Biochemist: What surface does the nanobody cover on its target, a YciI family protein from Nevskia? Here are the starting sequences.

Target: MKHFLVESTYLVPLATLETVRGAHRVYLQAGIDQGMVLCAGPQASGVGGVILVRGDSQETIEAFFASDPYVREGFARYRYVEFKPVLHAPLLADWTGAA

Nanobody: QVQLVESGGGLVQSGDSLRLSCTASGRISSFLAIGWYRQAPGKRRELVADILIGGYLSYADSVKGRFTISRDNTKDTVYLQMNSLKPEDTAVYYCNAKTLKNLRQYWGKGTQVTVSS

Computed backbone of the complex, before any changes:
């Protein structure tokens, strides 16, 4: 099990992004419900978002995000930073654990 | 395992219509995505259209306005209505499903669509 910080950068104005934001959030919620996505939200600066996600490999995570409405429409680009969660709050033990 | 069975391909003339069907062995309403890809000889397999979880529709730019994807969740079937067909639409069309479990993709065996000028 590998863990990623995924950073999106918006390539379109927020008004354009909003045309698919509902669909994007439904898609990410499916990832949350499956235990893959821990959390996601827009950056305070407004230039993009941040998503914490786990999976077998970066290739698997990229395949998931390839169907994200933001990516499908070309409204955002994503970059992937793998990390090892060697320190975590106790409530995140299951998500960060080697399961 | 998810099984996908395509039907509806064939040989037609430029300007004709075809309707493809794909029936899944699982509940398509719970898939991350289900839809159609195509591959012409010597080309990479490309997305044609799909339906995402929650109902969002995506189309390749080359088919917008001519192709329509739809589904019948009671029959676990997805359809691709292809209007105003062009010779460049000639390809093997594959049904594709992405499931949440293990992020697996499943492919049908494909159905040939040939559009003569």
């Amino acid at each position: 099990m590998k863990h990623f910080l995924v950073e999106s950068t918006y390539l379109v104005p927020l008004a354009t992004l909003e045309t698919v934001r509902g669909a994007h959030r439904v898609y990410l919620q499916a990832g949350i419900d499956q235990g893959m996505v821990l959390c996601a939200g827009p950056q305070a600066s407004g230039v993009g978002g941040v998503i914490l996600v786990r999976g077998d490999s970066q290739e698997t995570i990229e395949a998931f995000f390839a169907s994200d409405p933001y990516v499908r429409e070309g409204f955002a680009r994503y970059r992937y930073v793998e990390f090892k969660p060697v320190l975590h709050a106790p409530l995140l033990a299951d998500w960060t654990g080697a399961a | 395992q998810v099984q996908l069975v395509e039907s509806g391909g064939g040989l037609v003339q430029s300007g004709d219509s075809l309707r493809l069907s794909c029936t899944a062995s699982g509940r398509i309403s719970s898939f991350l995505a289900i839809g159609w890809y195509r591959q012409a000889p010597g080309k990479r397999r490309e997305l044609v259209a799909d339906i995402l979880i929650g109902g969002y529709l995506s189309y390749a730019d080359s088919v917008k306005g001519r192709f329509t994807i739809s589904r019948d969740n009671t029959k676990d079937t997805v359809y691709l209505q292809m209007n105003s067909l062009k010779p460049e639409d000639t390809a093997v069309y594959y049904c594709n499903a992405k499931t949440l479990k293990n992020l697996r993709q499943y492919w049908g065996k494909g159905t040939q669509v040939t559009v003569s000028s």

Structural biologist: A mostly helical patch, with nonpolar residues such as Tyr27, Phe64 and Pro69 alongside polar Ser67, Arg72 and Glu73. All structures and binding effects here are computed, not measured. Numbering is sequential along each chain, with no antibody scheme. Replacements are always in the nanobody, and their contact partners belong to the target.

Biochemist: What happens with tyrosine 56 to asparagine, in CDR2?

Structural biologist: Tyr56 rests against the target's Val20, Ala23 and Pro69 and hydrogen-bonds to Glu73. The replacement is computed to be strongly unfavorable, and no reliable pose emerges. Asparagine is probably too small and polar to cover that patch.

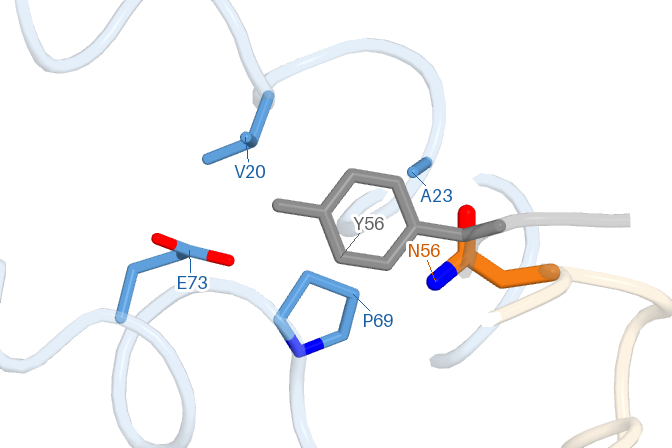
Tyrosine 56 to asparagine near Val20, Ala23, Pro69 and Glu73, with the old side chain gray, the new one orange and target residues blue. In every panel, a dashed line is a polar contact in that particular model; the text goes by what most predictions agree on, which may be fewer bonds.

Biochemist: And aspartate 50 to asparagine with leucine 52 to phenylalanine?

Structural biologist: In CDR2, Asp50 forms a salt bridge with Arg72, while Leu52 touches Ser67 and Pro69. The predicted effect is strongly negative, with no dependable placement. Lost charge or added bulk could be responsible.

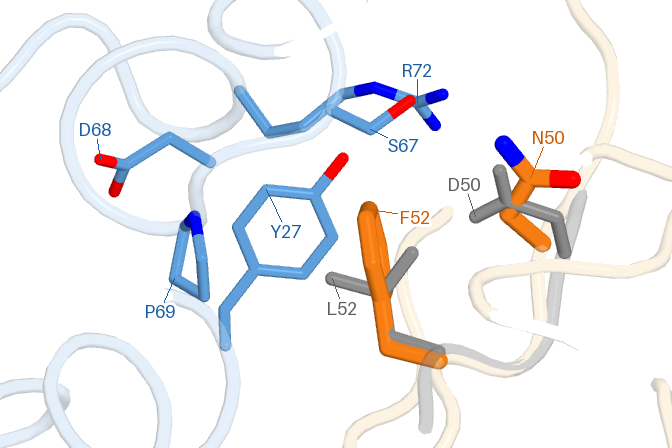
Aspartate 50 to asparagine and leucine 52 to phenylalanine, laid onto the earlier pose near Ser67, Pro69 and Arg72.

Biochemist: What about aspartate 50 to glutamate with serine 58 to tyrosine?

Structural biologist: Asp50 has its salt bridge, and Ser58, also in CDR2, only grazes Arg72. The pair is computed to be favorable and becomes the working design. Glu50 keeps the bridge and hydrogen-bonds to Ser67. Tyr58 lies against Arg72 and Glu73 and bonds to the Arg72 backbone, while the nanobody's Tyr37 also gains a hydrogen bond to Arg72. Longer reach at either position may help.

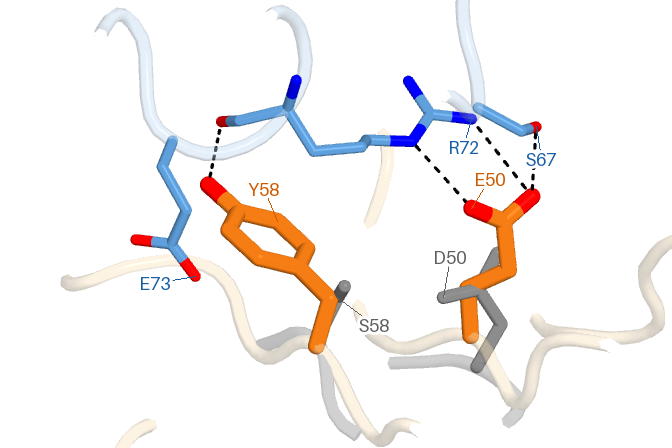
Aspartate 50 to glutamate and serine 58 to tyrosine, with Ser67, Arg72 and Glu73.

Biochemist: How does glutamate 50 to leucine fare?

Structural biologist: Glu50 engages both Ser67 and Arg72. The predicted effect is large and negative, and the pose becomes uncertain. Leucine can supply neither polar interaction, which likely explains it.

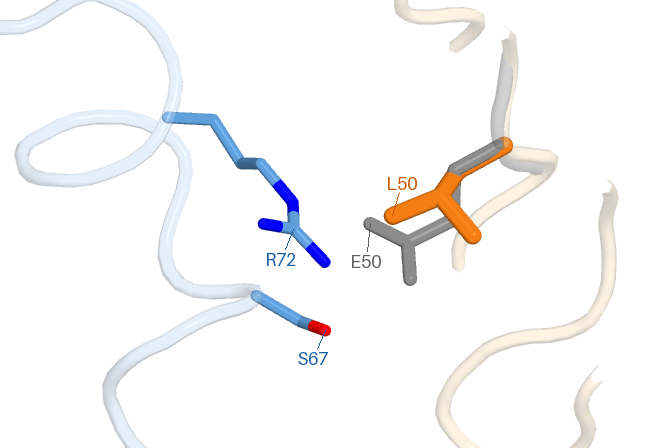
Glutamate 50 to leucine, laid onto the earlier pose beside Ser67 and Arg72.

Biochemist: Take leucine 32 to isoleucine with lysine 98 to valine.

Structural biologist: Leu32, in CDR1, sits against Tyr27 and Phe64. Lys98, in CDR3, hydrogen-bonds to Ser67 and the Ala63 backbone, despite the like charge of nearby Arg72. This design is computed to be unfavorable. Ile32 retains both partners, but Val98 makes no lasting contact, so the missing hydrogen bonds are the suspects.

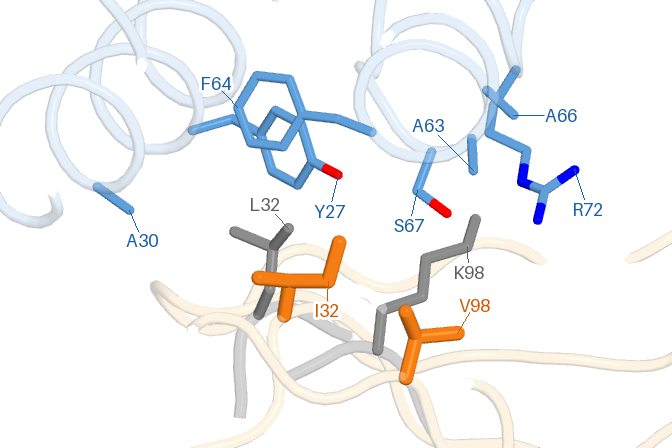
Leucine 32 to isoleucine and lysine 98 to valine, with Tyr27, Ala63, Phe64, Ser67 and Arg72.

Biochemist: And leucine 32 to isoleucine alone?

Structural biologist: Leu32 again starts against Tyr27 and Phe64. The predicted effect is neutral, so the working design stands. Ile32 keeps both and adds Ala30, amid small gains and losses elsewhere. That points to Val98 as the cost in the preceding pair.

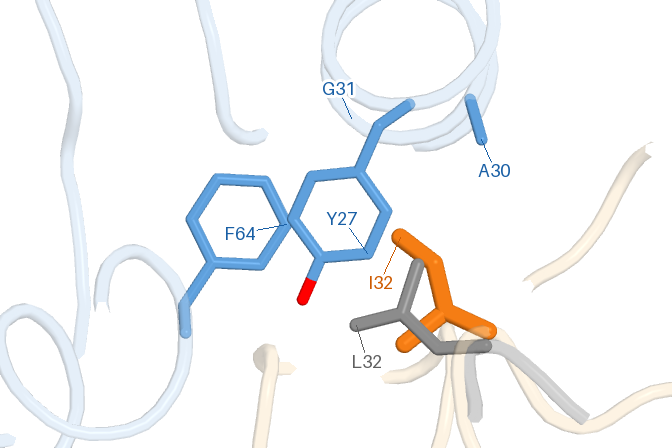
Leucine 32 to isoleucine, with Tyr27, Ala30 and Phe64.

Biochemist: What of tyrosine 58 to tryptophan with leucine 103 to valine?

Structural biologist: Tyr58 covers Arg72 and Glu73, and Leu103, in CDR3, meets Met36, Thr60 and Phe64. The predicted effect is positive, and both replacements enter the working design. Trp58 keeps the packing and backbone bond at Arg72 but leaves Glu73, and the nanobody's Tyr37 loses its bond. Val103 adds Ala63 to its contacts. A broader ring on the arginine or a snugger fit at 103 could account for the gain.

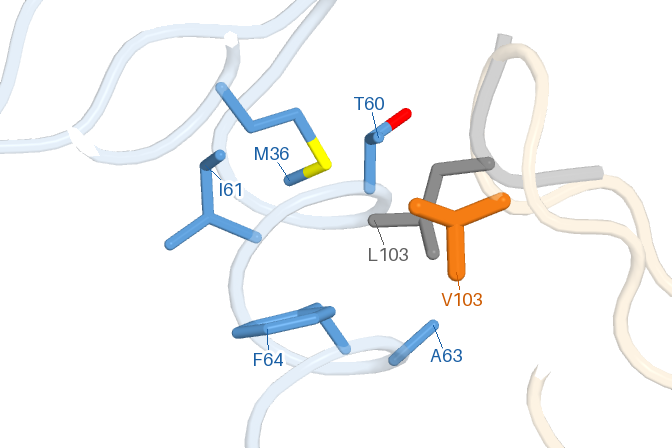
Leucine 103 to valine, with Met36, Thr60, Ala63 and Phe64.

Biochemist: Does leucine 100 to isoleucine change anything?

Structural biologist: Leu100, in CDR3, leans on Gln34 and bonds to it through its own backbone. The replacement is computed to be neutral and is not kept. Ile100 preserves the packing without the bond, suggesting that bond contributes little.

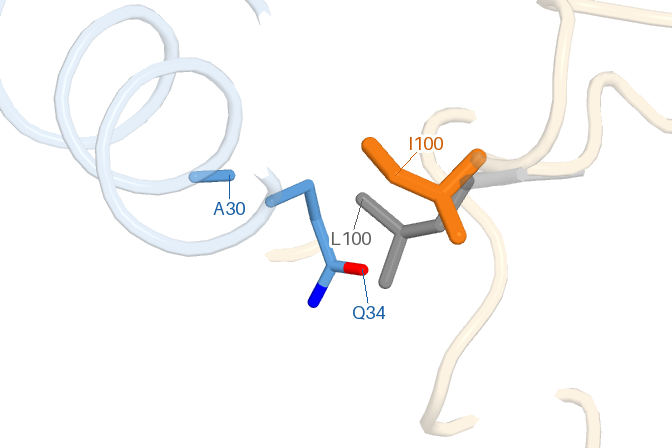
Leucine 100 to isoleucine beside Ala30 and Gln34.

Biochemist: How about isoleucine 53 to threonine with lysine 101 to methionine?

Structural biologist: Ile53, in CDR2, contacts Ala30, and Lys101, in CDR3, just brushes Gln34. Together they give a negative predicted effect. Thr53 only skims Val26, Tyr27 and Ala30, Met101 has no consistent partner, and the nanobody's Leu100 loses its backbone bond. Reduced nonpolar packing at 53 is a plausible but untested cause.

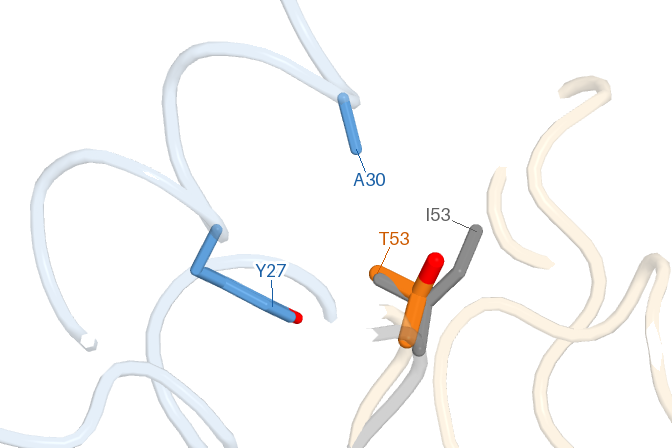
Isoleucine 53 to threonine near Tyr27 and Ala30.

Biochemist: Consider alanine 33 to leucine with tryptophan 58 to glutamate.

Structural biologist: Ala33, in CDR1, scarcely reaches Ser67, while Trp58 lies on Arg72 and bonds to its backbone. The combination is computed to be highly unfavorable. Glu58 gives up both interactions and sits near the like-charged Glu73. Leu33 adds only glancing contact, and the nanobody's Leu47, Glu50 and Leu52 each lose an interaction. Repulsion and crowding may both contribute.

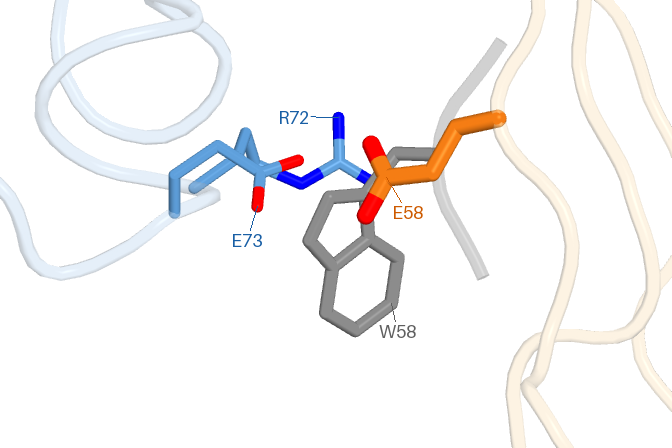
Tryptophan 58 to glutamate beside Arg72 and Glu73.

Biochemist: And tryptophan 58 to tyrosine with lysine 98 to arginine?

Structural biologist: Trp58 bonds to the Arg72 backbone, and Lys98 to Ser67 and the Ala63 backbone. Here the predicted effect is negative. Tyr58 packs against Arg72 and Glu73, and Arg98 still reaches Ser67, but both backbone bonds disappear. Their loss may matter, though the two replacements cannot be separated.

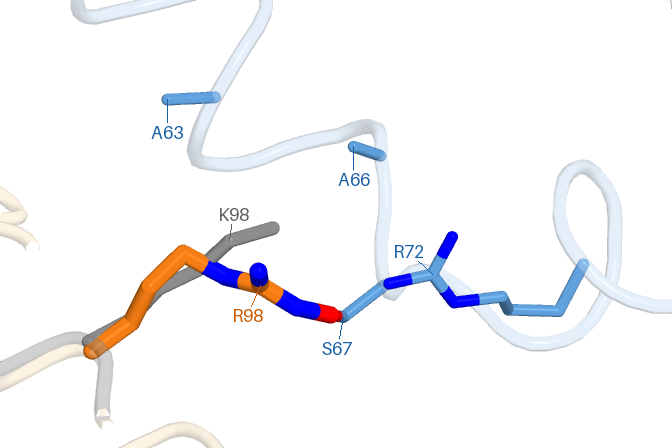
Lysine 98 to arginine, with Ala63, Ser67 and Arg72.

Biochemist: What comes of leucine 32 to glutamine with isoleucine 53 to tyrosine?

Structural biologist: Leu32 touches Tyr27 and Phe64, and Ile53 touches Ala30. This design is computed to be very unfavorable. Gln32 nevertheless hydrogen-bonds to Tyr27 and the Ala63 and Phe64 backbone, and Tyr53 contacts Tyr27 and Ala30. The nanobody's Glu50 and Lys98 each lose a hydrogen bond, so the new bonds may displace more useful ones.

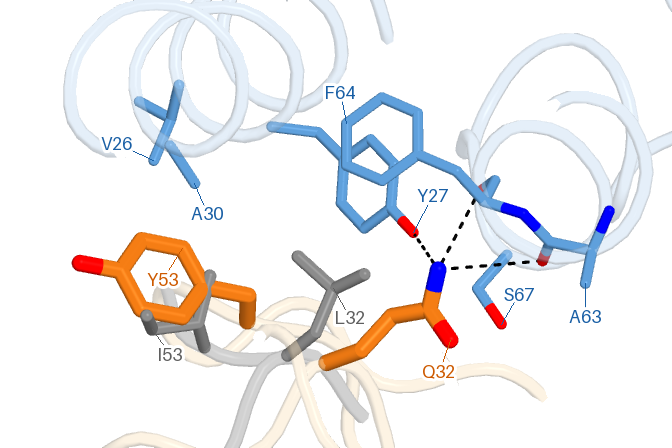
Leucine 32 to glutamine and isoleucine 53 to tyrosine, with Tyr27, Ala30, Ala63 and Phe64.

Biochemist: What about alanine 33 to isoleucine with asparagine 102 to aspartate?

Structural biologist: Ala33 grazes Ser67, and Asn102, in CDR3, grazes Gln34, Asp56 and Thr60. A large negative effect is predicted. Ile33 presses on Ser67, which loses its contacts with the nanobody's Glu50 and Leu52, and Asp102 holds no stable contact. Crowding at 33 seems likely, though a negative charge near the target's Asp56 could also hurt.

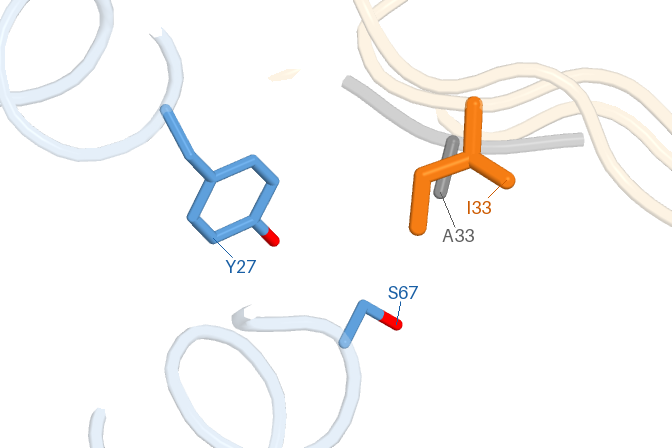
Alanine 33 to isoleucine near Tyr27 and Ser67.

Biochemist: And asparagine 102 to glycine?

Structural biologist: Asn102 has only those light contacts. The predicted effect is negligible, leaving the working design unchanged. Gly102 merely brushes Thr60, so the asparagine side chain appears dispensable.

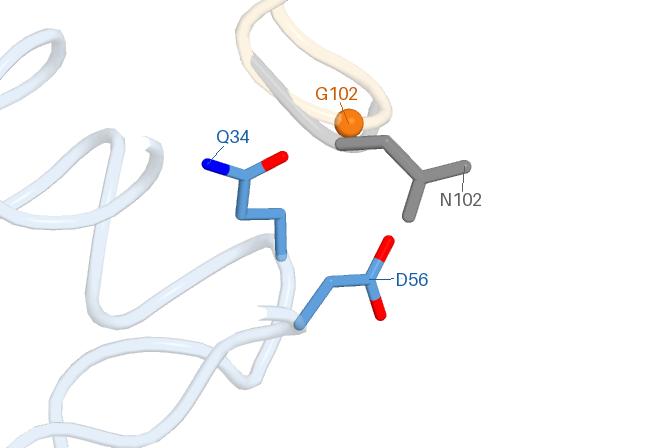
Asparagine 102 to glycine near Gln34 and Asp56.

Biochemist: How do lysine 101 to glutamate and glutamine 105 to methionine fare together?

Structural biologist: These CDR3 residues hardly reach Gln34 and Ala63, respectively. The pair is computed to be neutral and is not carried forward. Glu101 still skims Gln34, and Met105 finds no regular partner. Both seem peripheral enough that even a charge reversal is tolerated.

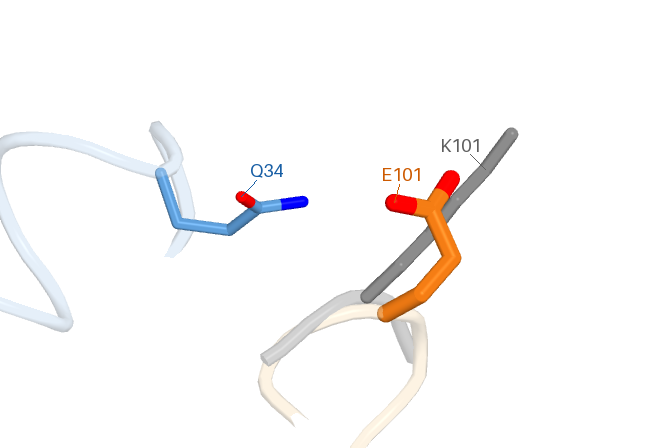
Lysine 101 to glutamate beside Gln34.

Biochemist: What follows from leucine 32 to glutamate with tyrosine 56 to leucine?

Structural biologist: Leu32 meets Tyr27 and Phe64, while Tyr56 spans Val20, Ala23 and Pro69 and bonds to Glu73. The predicted effect is sharply negative, without a trustworthy pose. Placing a charge against aromatic rings could be costly, as could removing the tyrosine's ring and hydroxyl.

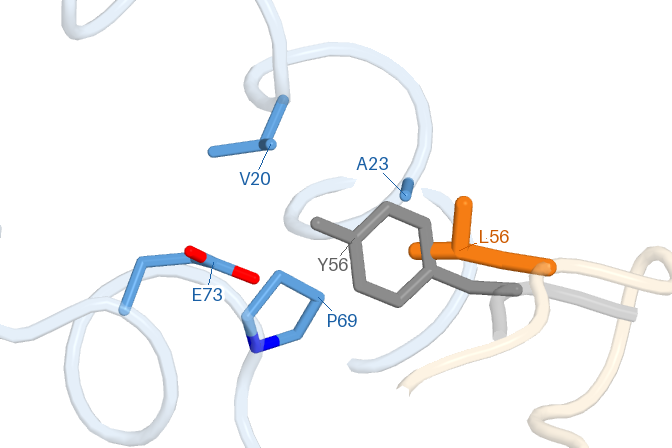
Tyrosine 56 to leucine, with Val20, Ala23, Pro69 and Glu73.

Biochemist: And leucine 52 to isoleucine?

Structural biologist: Leu52 now touches Tyr27, Ser67 and Pro69. The replacement is computed to be favorable and joins the working design. Ile52 keeps Tyr27 and Pro69 but leaves Ser67, while the nanobody's Tyr56 and Lys98 gain packing on Glu73 and Ala63. The branched shape may let neighbors settle, but the contacts offer no clear explanation.

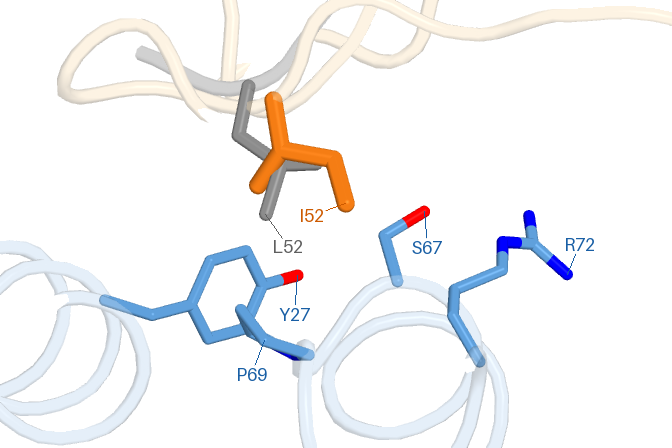
Leucine 52 to isoleucine, with Tyr27, Ser67 and Pro69.

Biochemist: What does glutamate 50 to glutamine do?

Structural biologist: Glu50 hydrogen-bonds to Ser67 and pairs with Arg72. The predicted effect is negative, so glutamate stays. Gln50 hydrogen-bonds to both but cannot form a salt bridge. Since the shapes are so similar, the charge itself probably matters.

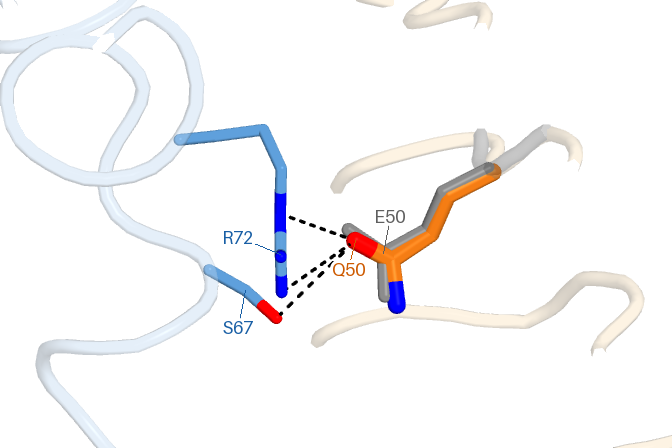
Glutamate 50 to glutamine, with Ser67 and Arg72.

Biochemist: Which design is best overall?

Structural biologist: The one with Glu50, Ile52, Trp58 and Val103. Its predicted binding is far better than the starting nanobody's, and its interface is modelled with confidence.

Final nanobody: QVQLVESGGGLVQSGDSLRLSCTASGRISSFLAIGWYRQAPGKRRELVAEIIIGGYLWYADSVKGRFTISRDNTKDTVYLQMNSLKPEDTAVYYCNAKTLKNVRQYWGKGTQVTVSS

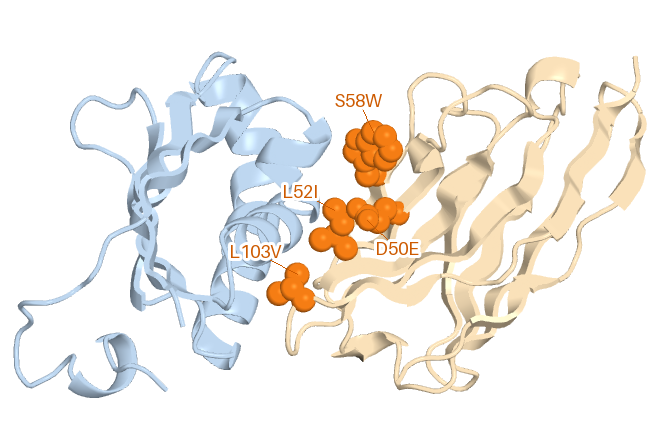
The final complex, with the target pale blue, the nanobody pale orange and side chains that differ from the start as orange spheres.

Biochemist: So what does this target want from a binder?

Structural biologist: The predictions favor surrounding the target's Arg72 with an acid at nanobody position 50 and an aromatic ring at 58. They favor Tyr56 across Val20, Ala23 and Pro69, and Lys98 reaching Ser67 and the Ala63 backbone. Aliphatic side chains suit the rest: leucine or isoleucine at 32, isoleucine at 52 and 53, and valine at 103, against the surface around Tyr27, Ala30 and Phe64. Positions 100, 101, 102 and 105 allow some variation.

The predictions argue against removing the charge at 50 or shrinking Tyr56. Less certainly, because these replacements came in pairs, they discourage bulk at 33, polar residues at 32, and acids at 58 or 102 near the target's own negative charges.